Client: How does a binder hold a site where greasy side chains sit among amides, charges and backbone groups that need polar partners? My target is a bacterial endonuclease domain-containing protein, and my binder is a nanobody.

Target sequence: MQQQRRMRGTTPEIEERAKELRANMTIPERVLWSALRKERQNGLHFRRQHPVERFIVDFCCTSKKLCIEVDGPIHDEQQERDSARTEYLEALGFRVLRFTNDEVMNALHLVVRRIQAALAEPG

Starting nanobody: QVQLVESGGGLVQAGGSLRLSCAASGITVSTYIMGWYRQAPGKERELVAGISAGVGITYYADSVKGRFTISRDNAKNTVYLQMNSLKPEDTAVYYCAAESAKSKDVQYWGQGTQVTVSS

Predicted structure:
């Protein structure tokens, strides 16, 4: 019975939702994406609006198991949901970095520096 | 009711300049993240310039850096895109967009204004 089982990380519905999110990325997400796709020069490939199992993360570098989330303002309901989501992703071996819209728009260089530091760590 | 109304597009020769305006009503532009997008025929819409809520930090796509300037006039509730040294590759429909700094789900769009750069 034990075949080389790959957990299907996605369903057709999640893949379709990811396409919609890519087409409708916010301005902060597009600003950060423009910086992240330059990491391709260093052999590091980010995906945007990337399905990981039942969740769609804003950005992911799968080779380094690093997820990046760009969040809106702090909200009590979102904090609980974000914590459960982070715990799930961490259980899969991913690290999760979160940034606010304001951090991305107002201090992009600091955001990129933190991401680059995380990418320098062994995966 | 939120409205974003773009103006200032038109036909211009390469090397020329145009200034696009985005007059907003129903929102206060200084409290929104404002952006200019463009879409050429057969291409995906791309963000060319953005300006942050409040502080007003600007972002530019590499293809327009040094040629385009986004600015905001809070008294007129209007966002501008000054486009200098225009190239045929800049030909597109230009759209103004407004996004809440507080929520990913709130986004408003203008109707678009055509910019055509002749060689």
């Amino acid at each position: 019975m034990q075949q080389q089982r790959r957990m299907r990380g996605t369903t057709p519905e999640i893949e379709e939702r990811a396409k919609e999110l890519r087409a409708n990325m916010t301005i902060p997400e597009r600003v950060l994406w423009s910086a992240l796709r330059k990491e391709r020069q260093n052999g590091l490939h980010f995906r945007r609006q990337h399905p990981v199992e039942r969740f769609i993360v804003d950005f992911c570098c799968t080779s380094k198991k690093l997820c990046i989330e760009v969040d809106g303002p702090i909200h009590d309901e979102q904090q609980e949901r974000d914590s459960a989501r982070t715990e799930y992703l961490e259980a899969l071996g991913f690290r999760v970095l979160r940034f606010t819209n304001d951090e991305v728009m107002n201090a992009l260089h600091l955001v990129v520096r933190r991401i680059q530091a995380a990418l320098a760590e062994p995966g | 009711q939120v409205q974003l109304v773009e103006s200032g597009g038109g036909l211009v020769q390469a090397g020329g300049s145009l200034r696009l305006s985005c007059a907003a009503s129903g929102i206060t532009v200084s409290t929104y993240i404002m952006g200019w997008y463009r879409q050429a025929p057969g291409k995906e819409r791309e963000l060319v310039a953005g300006i942050s809520a409040g502080v007003g930090i600007t972002y530019y796509a590499d293809s327009v850096k040094g040629r385009f300037t986004i600015s905001r006039d809070n008294a007129k509730n209007t966002v501008y895109l000054q486009m200098n040294s225009l190239k045929p590759e800049d030909t597109a429909v230009y759209y103004c967009a407004a996004e809440s700094a507080k929520s990913k789900d709130v986004q408003y769009w203008g109707q678009g204004t055509q910019v055509t750069v002749s060689s």

Consultant: It has to cover the former while satisfying the latter. Every structure and binding effect here is a model's presumably reasonable guess, not a measurement. Numbering is sequential along each chain, with no antibody scheme. Mutations are always in the nanobody, and each candidate is built on and compared with the best design so far, the reference.

Client: Take p.Ile33Leu, p.Gly35Asn, p.Ile57Gly and p.Ser103Asn. In CDR1, Ile33 rests on target Ile27, Pro28 and Met105, and Gly35 grazes Ile27. Ile57 meets target Asn106, and Ser103 brushes Pro73.

Consultant: Predicted binding is sharply reduced. No reliable pose emerges, so the cause stays open, though reshaping the hydrophobic contact at 33 may contribute.

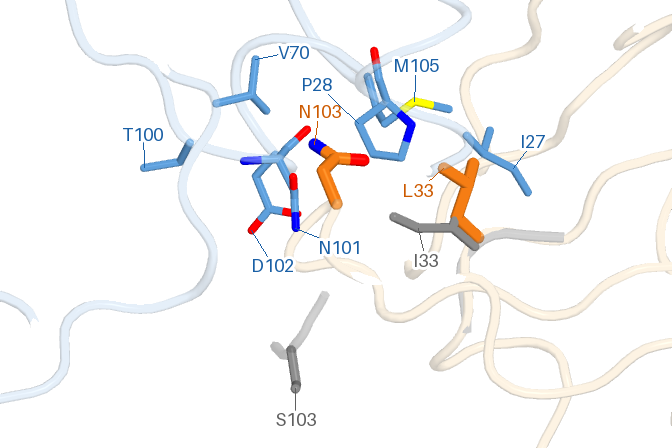
Overlay of p.Ile33Leu and p.Ser103Asn on the reference pose near target Ile27, Pro28 and Met105, with old side chains gray, new ones orange and target residues blue. In every panel, a dashed line is a polar contact in that particular model; some don't hold up in repeat predictions, and the text doesn't count them.

Client: What about p.Gly35Glu, p.Ile51Glu, p.Ile57Val and p.Lys102Glu? The old residues respectively skim target Ile27, skim Met105, and lean on Asn106 and Pro73.

Consultant: This candidate comes out far behind in the prediction, without a trustworthy pose. Carboxylates beside hydrophobic residues may be costly to strip of water.

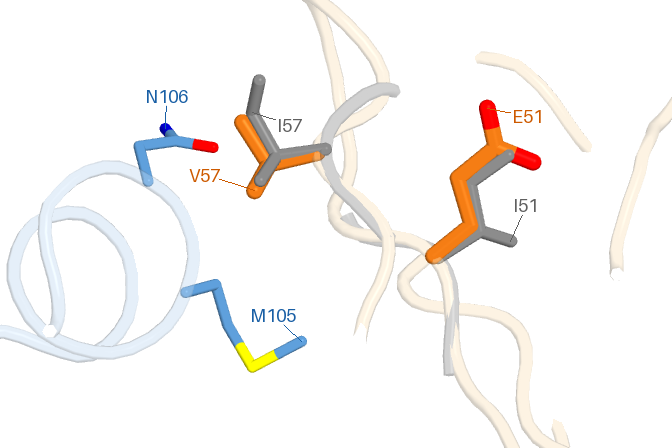
Overlay of p.Ile57Val and p.Ile51Glu on the reference pose, by target Met105 and Asn106.

Client: Consider p.Ile33Phe, p.Ser52Phe, p.Tyr59Phe and p.Ala101Phe. Ile33 covers the hydrophobic patch; Ser52, Tyr59 and the Ala101 backbone hydrogen-bond to target Asn106, Ser34 and Asn101, respectively.

Consultant: It underperforms badly in silico and cannot be placed with confidence. The rings plausibly crowd the interface, and the bonding hydroxyls at 52 and 59 are gone.

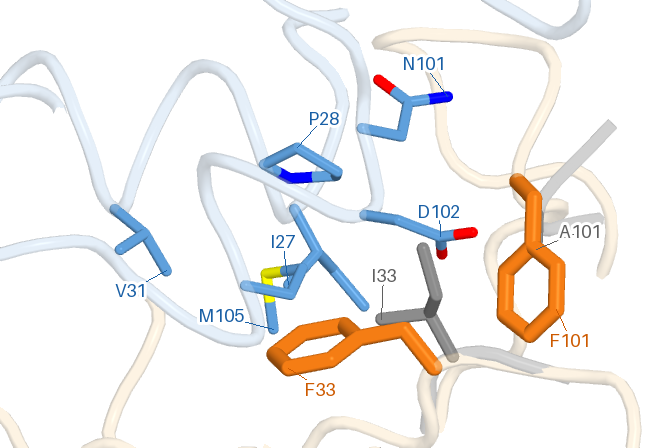
Overlay of p.Ala101Phe and p.Ile33Phe on the reference pose, near target Ile27, Asn101 and Met105.

Client: And p.Ile57Val alone, where CDR2 lies against target Asn106?

Consultant: Predicted binding is improved, making this the reference. Valine keeps the same contact. The shorter branch may fit more comfortably, but the contacts don't explain the gain.

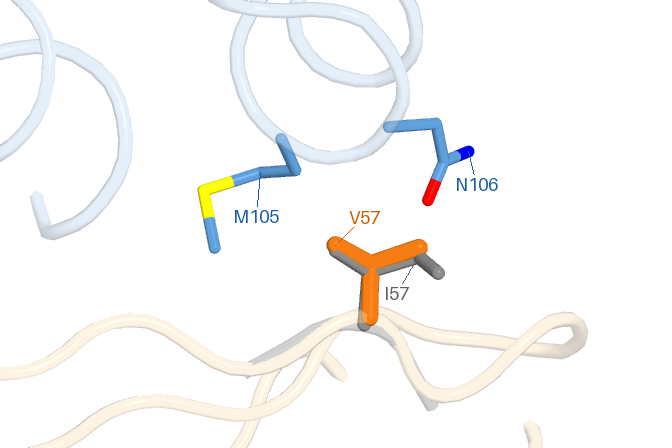
The p.Ile57Val site beside target Met105 and Asn106.

Client: How about p.Val55Lys, p.Ala101Ser, p.Lys102Ser and p.Asp105Glu? Val55 touches target Asn106, and the Ala101 backbone bonds to Asn101. Lys102 now only skims target Gly72 and Pro73, and Asp105 has no steady partner.

Consultant: The set outperforms the reference in silico and is carried forward. Lys55 and Ser101 preserve their predecessors' contacts, Glu105 stays unengaged, and Ser102 settles against target Pro73. A small residue may nest better there, though no mutation is isolated.

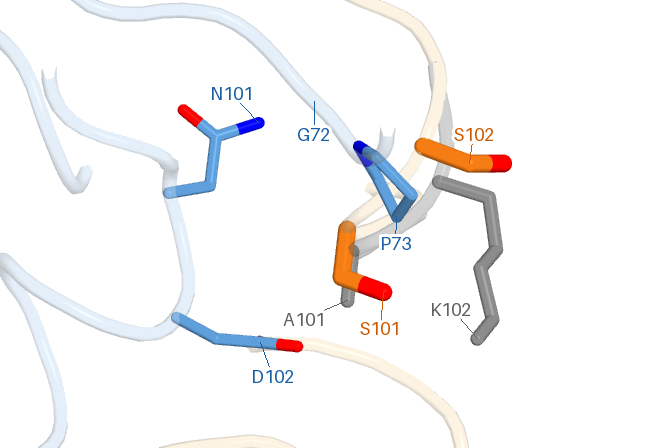
Mutations p.Ala101Ser and p.Lys102Ser near target Gly72, Pro73, Asn101 and Asp102.

Client: Take p.Ser52Val, p.Tyr59Gly, p.Glu99Trp and p.Ser101Arg. The old residues hydrogen-bond, respectively, to target Asn106, Ser34, the Ile27 backbone and Asn101.

Consultant: It is predicted to bind far worse, with no dependable pose. Losing polar partners while adding bulk to CDR3 is a likely explanation.

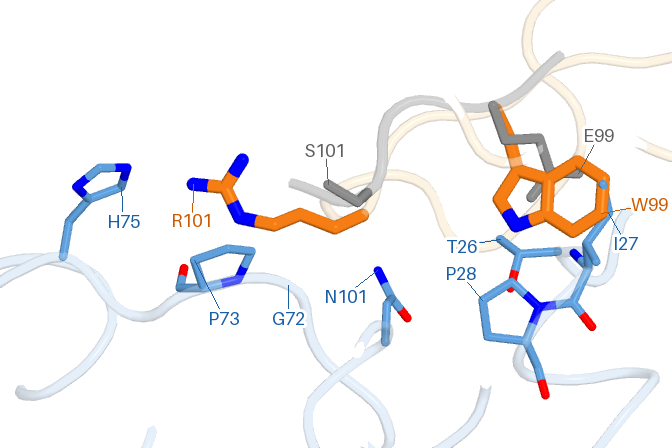
Overlay of p.Ser101Arg and p.Glu99Trp on the reference pose, near target Ile27, Pro73 and Asn101.

Client: What does p.Thr31Asn do? This CDR1 threonine has no lasting target contact.

Consultant: Predicted binding is essentially unchanged, and the reference stays. Asparagine also finds no partner, presumably because the position lies outside the interface.

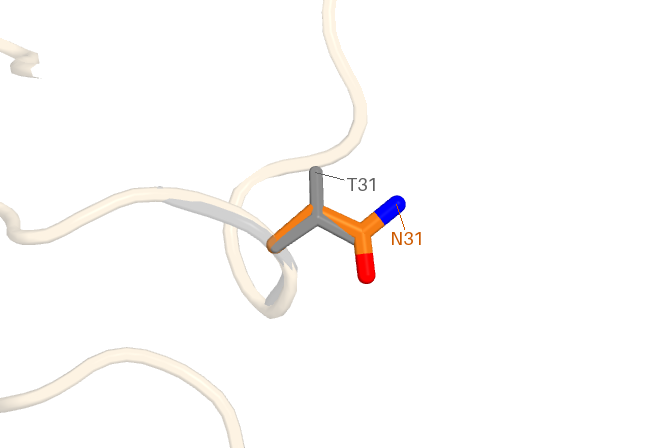
The p.Thr31Asn site, with no target residue close enough to draw.

Client: Consider p.Ile33Leu, p.Ile51Leu, p.Val57Ile and p.Ser102Arg. Ile33 sits on target Ile27, Pro28 and Met105, and Ile51 grazes Met105. Val57 meets target Asn106, and Ser102 meets Pro73.

Consultant: The combination is computed to be strongly unfavorable. Leu33 loses target Ile27 and Leu51 loses Met105, while Ile57 and Arg102 keep their partners. Branching position may matter at 33, but the candidate also undoes the favorable mutation at 57.

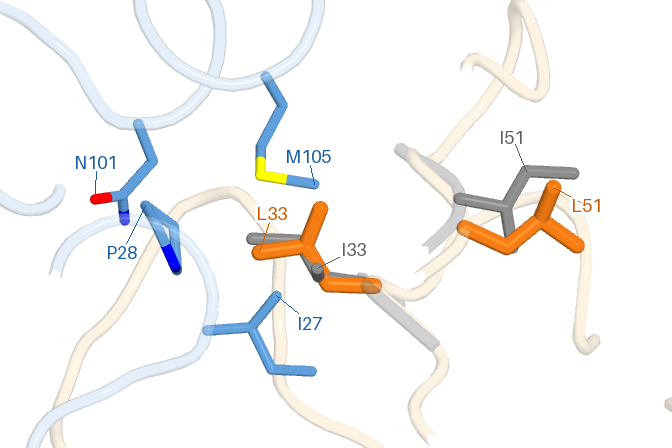
Mutations p.Ile33Leu and p.Ile51Leu near target Ile27, Pro28 and Met105.

Client: And p.Glu99Leu alone? This CDR3 glutamate lies against target Thr26 and Ile27 and hydrogen-bonds to the Ile27 backbone.

Consultant: Predicted binding is greatly reduced. Leucine touches target Thr26 and Pro28 but cannot make that bond, and binder Lys104 loses its salt bridge to target Glu29. New bonds from binder Ser101 and Ser103 don't compensate. The target backbone here probably needs a polar partner.

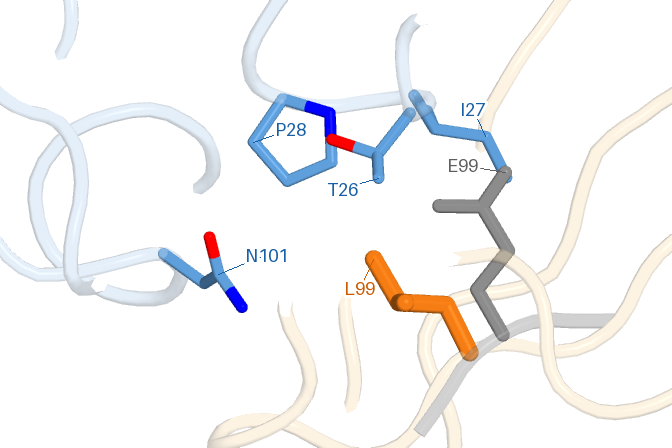
The p.Glu99Leu site beside target Thr26, Ile27 and Pro28.

Client: What about p.Ser52Trp, p.Ala53Phe, p.Lys55Ser and p.Ser102Ala? Ser52 touches target Met105 and bonds to Asn106, which Ala53 brushes and Lys55 leans on. Ser102 contacts target Pro73.

Consultant: It falls far behind in the prediction, and its placement is uncertain. Large rings probably don't fit where CDR2 meets the target helix.

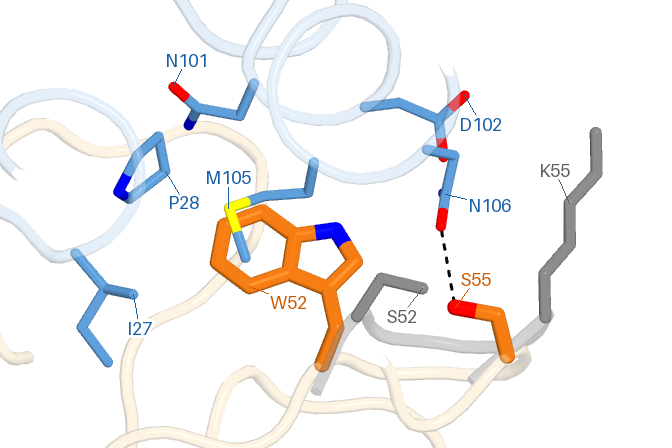
Mutations p.Ser52Trp and p.Lys55Ser near target Met105 and Asn106.

Client: Take p.Thr31Asn, p.Glu99Gln, p.Val106Ile and p.Gln107Asn. Glu99 bonds to the target's Ile27 backbone, and Gln107 skims Asn24 and Met25. Thr31 and Val106 lack steady contacts.

Consultant: This comes out ahead in the prediction and becomes the reference. Gln99 keeps the backbone bond and touches target Thr26 and Pro28, Ile106 reaches Thr26, and Asn31 and Asn107 stay free. Binder Ser101, Ser103 and Lys104 gain polar links to target Asp102, Asn101 and Asp71, respectively. An amide may supply the bond without burying a charge, though credit cannot be assigned to it alone.

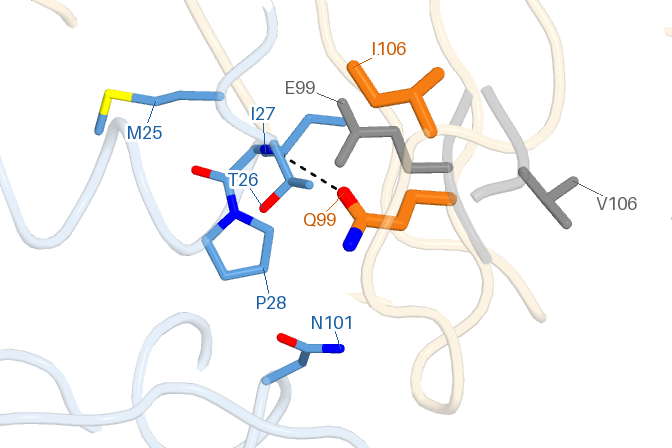
Mutations p.Glu99Gln and p.Val106Ile beside target Met25, Thr26, Ile27 and Pro28.

Client: How about p.Ile33Tyr, p.Ile51Ser, p.Ser100Tyr and p.Ser101Thr? Ile33 now covers target Ile27 and Met105. Ile51 grazes target Met105, Ser100 grazes Asn101, and Ser101 bonds to Asn101 and Asp102.

Consultant: It underperforms by a wide margin in silico. Tyr33 bonds to target Asp102 but leaves Ile27, Thr101 loses Asp102, and Tyr100 finds no partner. Binder Ser52 also slips off target Met105. The new polar contacts, including a salt bridge from binder Glu44 to target Arg30, apparently cannot replace the lost packing.

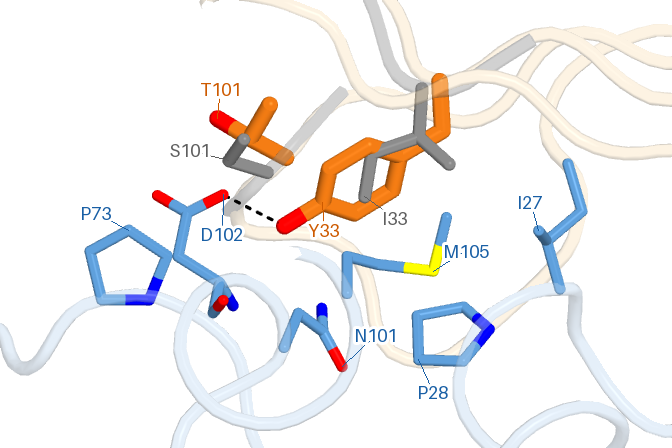
Mutations p.Ile33Tyr and p.Ser101Thr near target Ile27, Asn101, Asp102 and Met105.

Client: Consider p.Lys55Arg, p.Val57Asn, p.Ser101Ala and p.Glu105Asp. Lys55 and Val57 rest on target Asn106, Ser101 bonds to Asn101 and Asp102, and Glu105 brushes Thr26.

Consultant: This candidate is predicted to bind worse. Arg55 and Asp105 keep the old contacts, while Asn57 trades packing for a bond to the target's Met105 backbone. Ala101 cannot bond to target Asp102, and binder Ser52 leaves target Met105. Those losses may outweigh the gains.

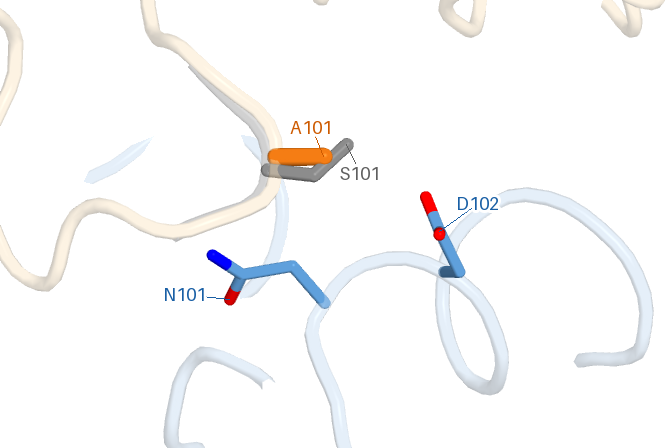
The p.Ser101Ala site beside target Asn101 and Asp102.

Client: And p.Ile33Val, p.Gly35Asn, p.Ile51Thr and p.Ser103Tyr? Ile33 covers target Ile27 and Met105, which Gly35 and Ile51 respectively skim. The Ser103 backbone bonds to target Asn101.

Consultant: They are computed to be very unfavorable together, and no convincing pose results. Adding polar groups around the hydrophobic patch may be partly responsible.

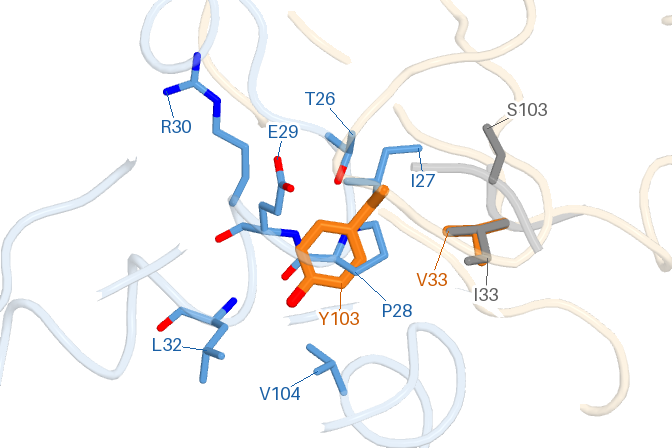
Overlay of p.Ser103Tyr and p.Ile33Val on the reference pose, near target Ile27, Pro28 and Glu29.

Client: Take p.Ile33Val, p.Ala53Pro, p.Tyr59Met and p.Ser101Asn. Ile33 meets target Ile27 and Met105, and Ala53 skims Asn106. Tyr59 lies on target Val31 and bonds to Ser34, while Ser101 bonds to Asn101 and Asp102.

Consultant: Predicted binding drops steeply. Val33 still covers the patch, Pro53 bonds through its backbone to target Asn106, and binder Asn101 adds hydrogen bonds. However, Met59 loses target Ser34, and binder Val57, Asp62 and Gln99 lose their respective links to target Asn106, Lys38 and the Ile27 backbone. Local gains seem to come at the expense of the overall fit.

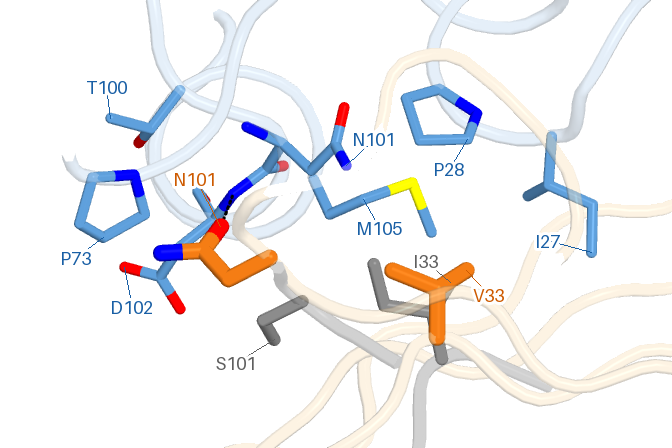
Mutations p.Ser101Asn and p.Ile33Val near target Ile27, Pro73, Asp102 and Met105.

Client: What about p.Ile33Val, p.Tyr59Gly, p.Ser101Thr and p.Ser102Glu? The old residues respectively engage target Ile27 and Met105, Val31 and Ser34, Asn101 and Asp102, and Pro73.

Consultant: It lands far behind in the prediction, with no credible pose. Removing the tyrosine ring and adding an acid near an already acidic region could both contribute.

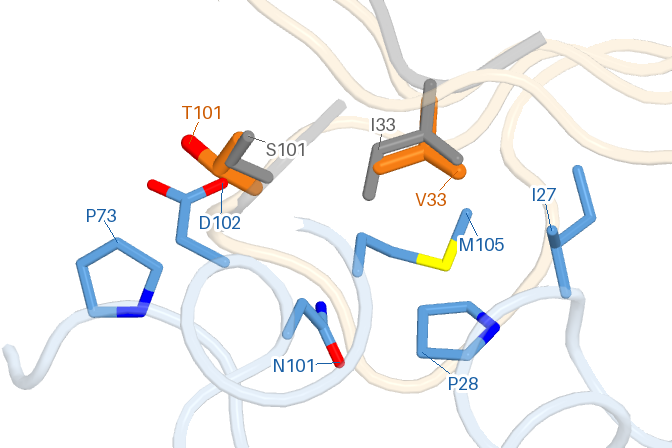
Mutations p.Ser101Thr and p.Ile33Val near target Ile27, Asn101, Asp102 and Met105.

Client: Which design is best overall, and what does this target want?

Consultant: The reference carrying p.Thr31Asn, p.Val55Lys, p.Ile57Val, p.Glu99Gln, p.Ala101Ser, p.Lys102Ser, p.Asp105Glu, p.Val106Ile and p.Gln107Asn has a confidently modelled interface and is predicted to bind far better than the start.

Final nanobody: QVQLVESGGGLVQAGGSLRLSCAASGITVSNYIMGWYRQAPGKERELVAGISAGKGVTYYADSVKGRFTISRDNAKNTVYLQMNSLKPEDTAVYYCAAQSSSSKEINYWGQGTQVTVSS

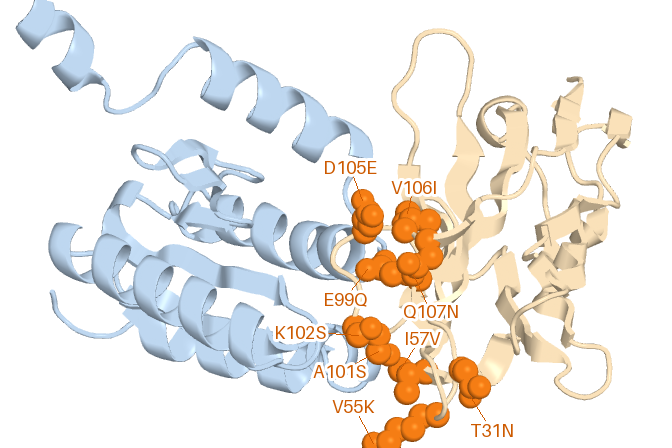
The final complex, with the target pale blue, the binder pale orange and side chains that differ from the start as orange spheres.

Consultant: The predictions favor hydrophobic cover for target Ile27 and Met105, supplied by binder Ile33, with framework Tyr37 and Leu47 also on Ile27. Around target Asn106 they favor a small hydroxyl at binder position 52 and a compact valine at 57. Binder Tyr59 offers a ring to target Val31 and a hydroxyl to Ser34.

In CDR3, they favor a hydrogen-bonding side chain at 99 for the target's Ile27 backbone, serines at 101 to 103 along target Asn101, Asp102 and Pro73, and isoleucine at 106 against target Thr26. Binder Lys104 pairs with target Asp58 and Asp71, while binder Glu44 and Asp62 pair with target Arg48 and Lys38.

They disfavor leucine at 99 most directly. From combined mutations alone, they also argue against replacing Ile33 or Tyr59, putting bulky residues at 52 or 101, and placing polar side chains at 35 or 51.